# Shaping a minibinder for a DUF2190 family protein

The target is a DUF2190 family protein: MPERRITVAKNYVEDGKTIEIVATTSLKSGDLVQVGDMFAVAVTDIAAGSAGTGIAEGVFSIPKLTTEDIAVGKKVYLKDNVVQTDATGSLPYVGVVWAPAANGDETVPVKING

The starting binder is: SNNSYALRKIRRFRRKAIEAAEKGDVNAALDYLVKMAAALLDNGFDTIEMMFEIASVKNGELSDEEKLKKFESYKKLLDKMLKELEQ

A model of the two together, with the target as the first chain:
Amino acid sequence: MPERRITVAKNYVEDGKTIEIVATTSLKSGDLVQVGDMFAVAVTDIAAGSAGTGIAEGVFSIPKLTTEDIAVGKKVYLKDNVVQTDATGSLPYVGVVWAPAANGDETVPVKING
Amino acid sequence: SNNSYALRKIRRFRRKAIEAAEKGDVNAALDYLVKMAAALLDNGFDTIEMMFEIASVKNGELSDEEKLKKFESYKKLLDKMLKELEQ
Repeated sequence: MPERRITVAKNYVEDGKTIEIVATTSLKSGDLVQVGDMFAVAVTDIAAGSAGTGIAEGVFSIPKLTTEDIAVGKKVYLKDNVVQTDATGSLPYVGVVWAPAANGDETVPVKING
Repeated sequence: SNNSYALRKIRRFRRKAIEAAEKGDVNAALDYLVKMAAALLDNGFDTIEMMFEIASVKNGELSDEEKLKKFESYKKLLDKMLKELEQ
């Protein structure tokens, strides 16, 4: 398969797999970071006031509300630095659950922006 | 063309990486290589593993001299991808 870019529609820009993160507080590699209405995972540590690179797709292990059983394909939302299925209060949408997580599990695999 | 947008972005980060390395700011140079690799990822090159490798080098215990050697090695690989995109 050729690695050269092929011509696409004239309004095509790029694949959209990465996004810039502007850090208001210092961030660590692997942090889930809100960027407007979407999320990204920081690739490097990013100093407060600096911009860095975020991965805007893929499946990541995200802290979850420990008491919740979550089935594959459920939407999850961010509250108090963990994800949950209850969106009450206009919580930010993080993505969809990629593998089940049980009551007592501290994390859940999430396809971000899914 | 969409290719001109991609090439300008990749070349800009490449230039900034070189400028940072020339000033002796190796961590900034590595950060700019990650940005270059991300732009390549968005244009058909699989650079995910390389980006996290570069981040690990930046955050690790290597001396600036050792980091600069790693910088040159990663830059060489990314430059090959950029040349392929230019064709």

All structures and binding effects described here are computed, not measured.

## Helix 2 and the loop after it

How does N43K compare with the parent, our best design so far? It falls behind in predicted binding. N43, on binder helix 2, only grazes target R5, V13, E14 and D15, and lysine is similarly detached. Binder N2 and D42 lose their packing against target Y12 and T18, respectively, which may explain the decline.

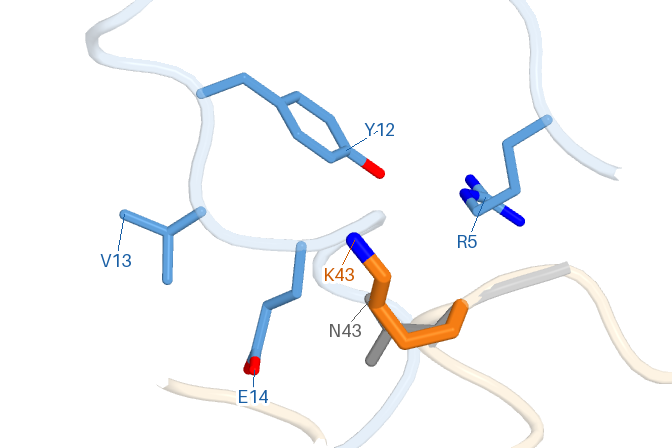
N43K near target R5, Y12, V13 and E14, with the old side chain gray, the new one orange and target residues blue. Here and below, any dashes link polar atoms that lie close in one sampled model; the text goes by what most predictions agree on, which may be fewer bonds.

Would A38K make a stronger or a weaker candidate? Far weaker, the prediction says. Binder A38 rests against target T18. Lysine adds a hydrogen bond there and reaches T53, but packing on target Y12, V13 and V43 is lost elsewhere. The site probably lacks room for a long side chain.

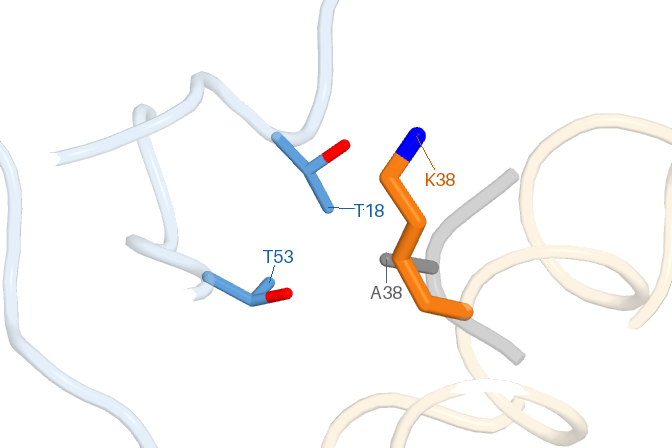
A38K with target T18 and T53.

Does F45P leave binding intact? No, predicted binding suffers badly. F45, in the binder loop after helix 2, has no stable target contact, yet the variant cannot be placed reliably on the target. Proline restricts the backbone and may distort this loop.

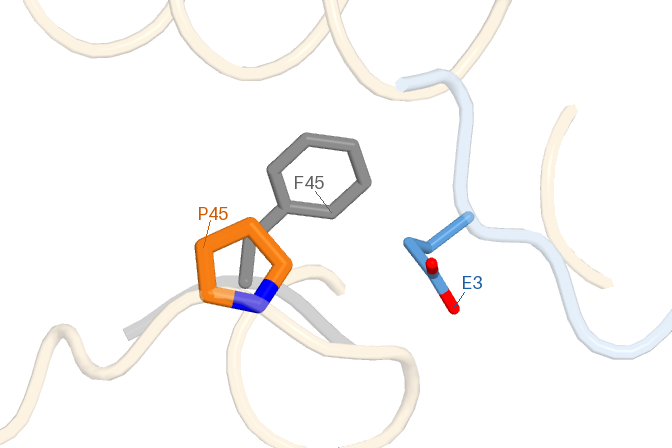
F45P near target E3.

If we pass over D42N, do we miss a better binder? No, computed binding declines. Binder D42 hydrogen-bonds to the target backbone from D15 through T18, and to T18's side chain. Asparagine keeps these bonds and replaces a like-charge encounter with target E14 by a hydrogen bond, but stops packing against K17. Perhaps the backbone NH groups here prefer a charged acceptor.

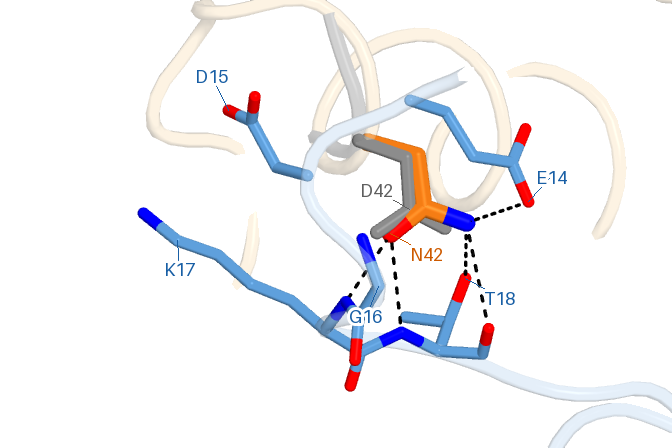
D42N with target E14 through T18.

## Around target V43, T44 and D45

How does V34I/A55G/N59D stack up against the parent? It comes out ahead in the prediction and becomes the new parent. On binder helix 2, I34 keeps valine's contacts with target V43, T44 and T53. On helix 3, G55 trades alanine's packing for a backbone hydrogen bond to target T44. Where N59 only brushed target D45, D59 bonds to its backbone and to T44, which binder K58 now also engages. Glycine may let the helix settle closer, but this step cannot apportion credit.

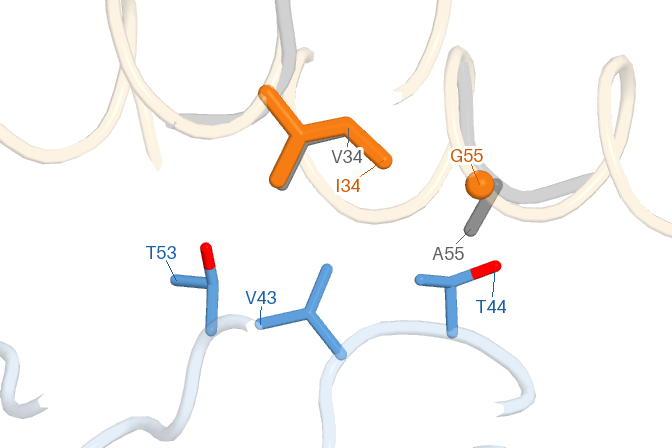
V34I/A55G with target V43, T44 and T53.

Is D59R likely to strengthen or weaken binding? It is predicted to weaken it. Arginine turns a like-charge pairing with target D45 into a salt bridge, but binder positions 55, 58 and 59 all lose their hydrogen bonds to target T44. That network apparently matters more than matching charges.

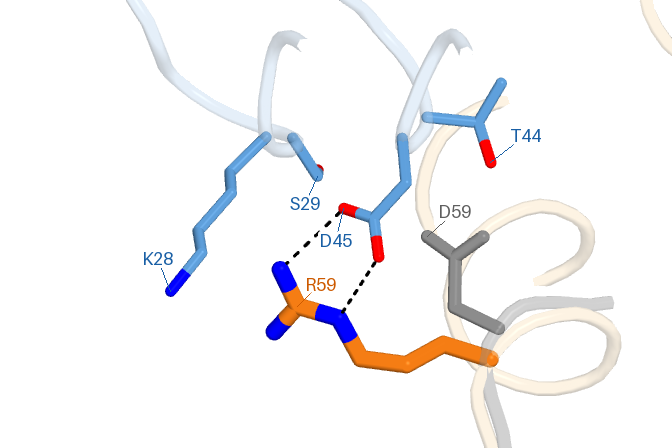
D59R with target K28, S29, T44 and D45.

Does binding survive I34M? Yes, it is essentially unchanged in the model. Methionine covers target V43, T44 and T53 just as isoleucine does, and binder M51 gains contact with V43. The site seems to accept different hydrophobic shapes. The parent keeps I34.

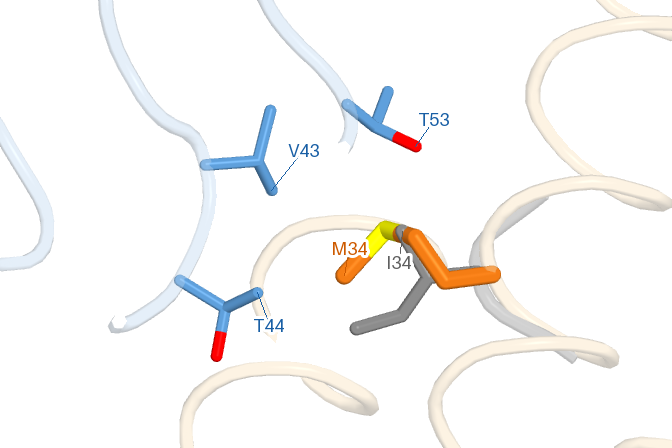
I34M with target V43, T44 and T53.

Would skipping D42N/G55A/K58M cost us a better binder? No, expected binding drops. Binder N42 retains its bonds to the target backbone, while A55 and M58 touch target T44 without hydrogen-bonding to it, and binder D59 lets go of T44 too. That loss plausibly contributes, though D42N is already unfavorable alone.

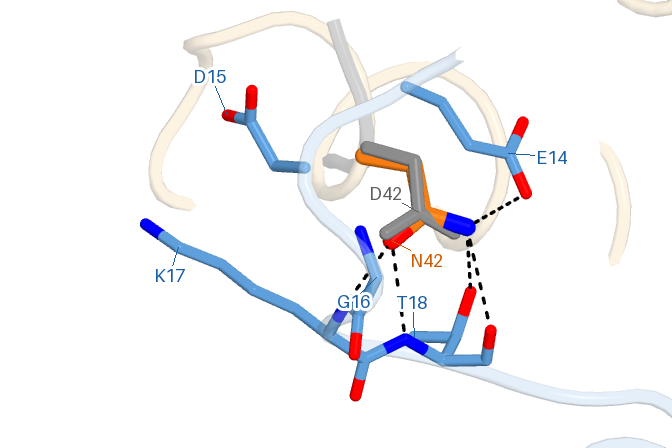
D42N with target E14 through T18.

## Target T18, I55 and the surrounding face

Where does A38H stand against the parent? Far behind, by prediction. Alanine fits against target T18, whereas the histidine variant yields no trustworthy arrangement to inspect. Together with the lysine result, this suggests that binder position 38 needs to stay small.

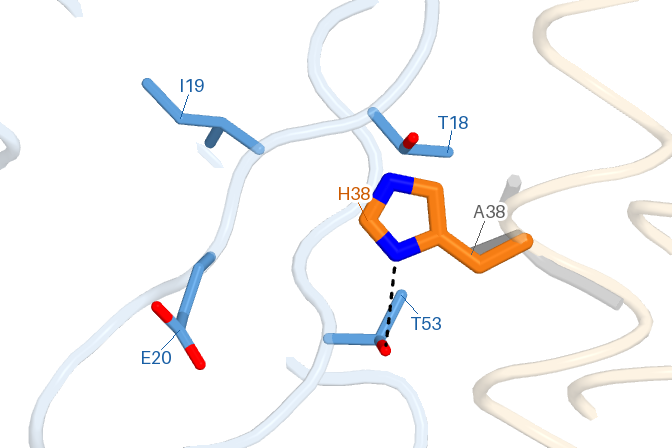
A38H near target T18, I19, E20 and T53.

Would L41F/D42N/L85I be a stronger or a weaker candidate? Neither: it is modelled as about equivalent, so the parent stays. On binder helix 2, F41 adds target T18 to leucine's contact with K17, and N42 keeps the backbone bonds. Position 85, on helix 4, makes no lasting contact either way. A gain from one mutation could be masking a loss from another.

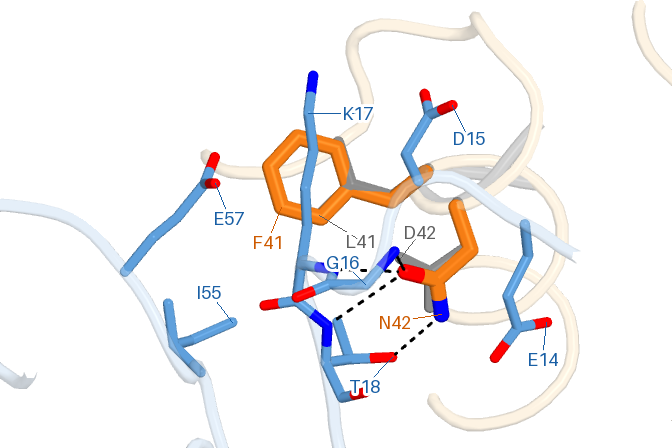
L41F/D42N with target E14 through T18, I55 and E57.

Does D59E preserve binding? No, it impairs predicted binding. Glutamate still hydrogen-bonds to target T44 but loses the bond to the D45 backbone, and binder G55 loses its own bond to T44. With charge unchanged, the extra length is the likely problem, as it may be for arginine.

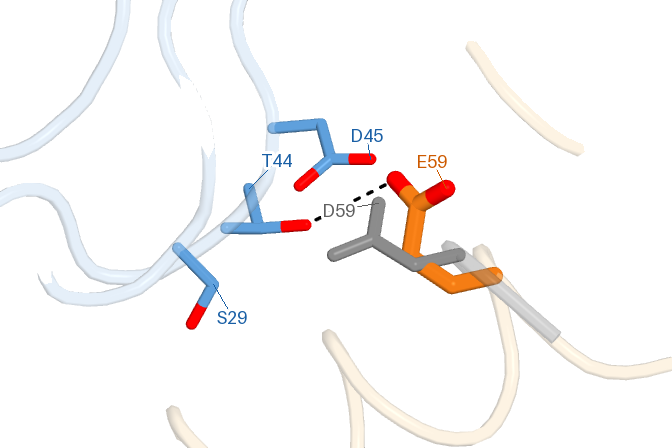
D59E with target S29, T44 and D45.

If we set K35L/N43I/F52Q aside, is a better binder lost? No, computed binding falls sharply. Binder positions 35 and 43 go from glancing contacts to packing, L35 against target E20 and A51 through T53, and I43 against E14. On helix 3, however, Q52 gives up phenylalanine's hold on target V43 and I55. The binder shifts, and its G55 and D59 lose their bonds to T44. Losing hydrophobic cover is a plausible cause, though no step isolates it.

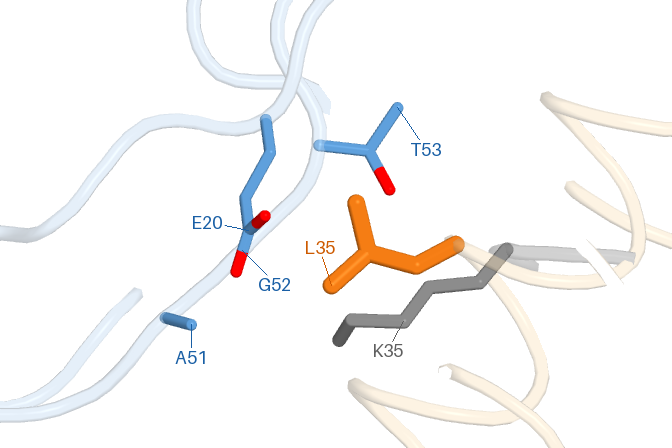
K35L with target E20, A51, G52 and T53.

How does L41F alone measure up to the parent? It moves ahead in predicted binding and is carried forward. Leucine lies against target K17, while phenylalanine spans K17 and T18, and binder M51 now meets target I55. The broader ring probably fills this space better. That supports the idea that D42N offsets its benefit in the earlier combination.

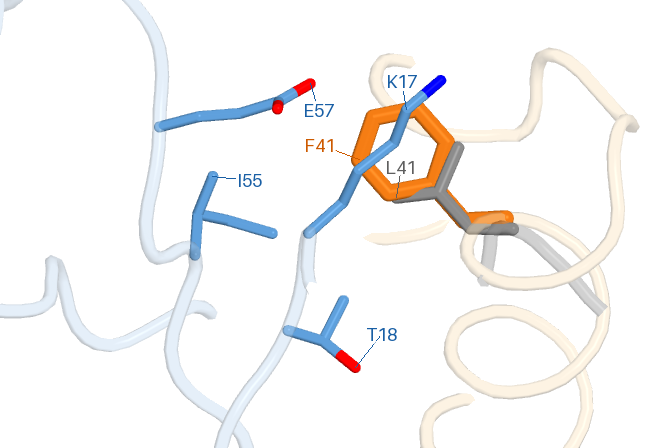
L41F with target K17, T18, I55 and E57.

## Along the target loop around D15

Should we expect stronger or weaker binding from G44K? Neither, as the prediction is roughly level. G44, in the binder loop, only skims target E3 and D15. Lysine gains packing, a backbone hydrogen bond and a salt bridge with D15, but these bring no evident benefit, so the parent keeps glycine.

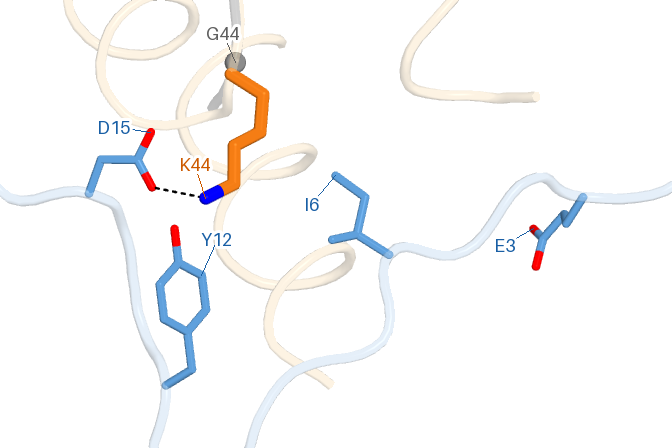
G44K with target E3, I6, Y12 and D15.

Does binding hold up under S1E/F41L/K58Q? No, the predicted loss is large. Binder position 1 has no regular target partner in either form. L41 surrenders the ring's contact with target T18, and Q58 loses lysine's hydrogen bonds to T44 and the D45 backbone. Binder G55 also loses its bond to T44. Reversing L41F presumably explains part of the drop, and K58Q may add to it.

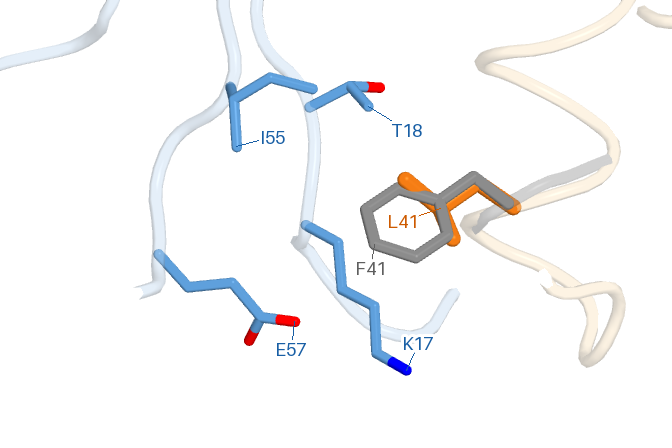
F41L with target K17, T18, I55 and E57.

Would leaving out D42K/F45W/E84D mean overlooking a better binder? No, modelled binding is much poorer. Binder K42 forms a salt bridge with target E14 but forfeits the backbone bonds from D15 through T18. W45 loses the contact F45 makes with target E3 in this parent, and D84, on helix 4, loses a faint touch on target M1. The missing backbone bonds are the likeliest cause, although the mutations come together.

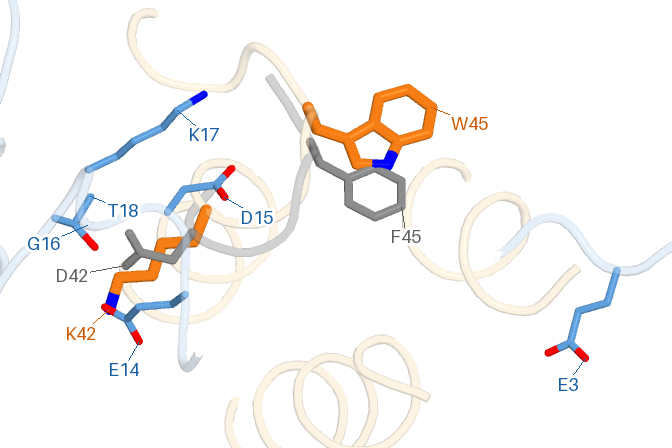
D42K/F45W with target E3 and E14 through T18.

How does G44Y fare against the parent? It trails far behind in the prediction. Glycine sits at the edge of target E3 and D15, and the tyrosine variant gives no dependable complex, so contacts cannot explain the result. Since lysine is tolerated, the trouble may be the rigid, bulky ring.

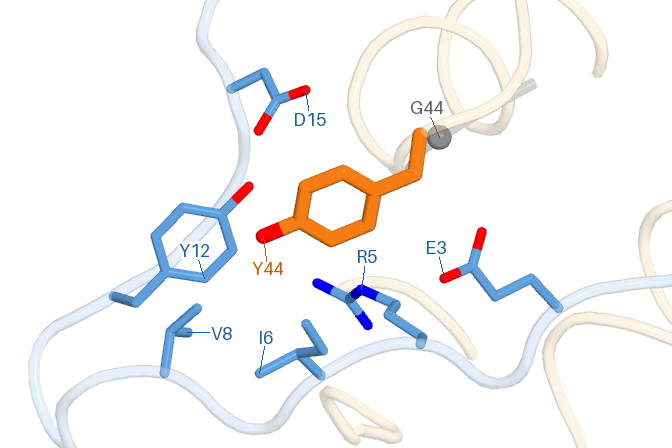
G44Y near target E3, R5, I6, V8, Y12 and D15.

## The whole interface

The best design overall carries V34I/L41F/A55G/N59D and is predicted to bind better than the start, with a confidently modelled interface: SNNSYALRKIRRFRRKAIEAAEKGDVNAALDYLIKMAAALFDNGFDTIEMMFEIGSVKDGELSDEEKLKKFESYKKLLDKMLKELEQ

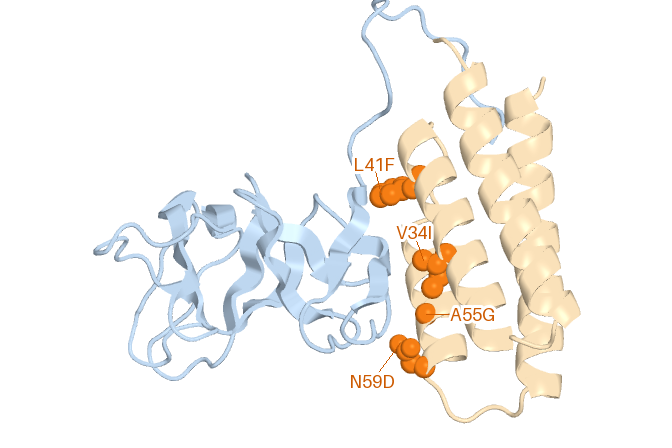
The final complex, with the target pale blue, the binder pale orange and side chains that differ from the start as orange spheres.

What does this target want from a binder? On helix 2, the predictions favor aspartate at 42 to bond with the target backbone from D15 through T18, phenylalanine at 41 over K17 and T18, and a small residue at 38. They favor hydrophobic cover for target V43, T53 and I55, supplied by isoleucine or methionine at binder position 34 together with I48, M51 and F52. Around target T44 and D45, they favor binder G55, K58 and D59 as a hydrogen-bonding group.

In the binder, they disfavor bulk at 38, longer side chains at 59, replacing D42, lysine at 43, tyrosine at 44 and proline at 45. In these models, a new salt bridge is a poor trade for established hydrogen bonds.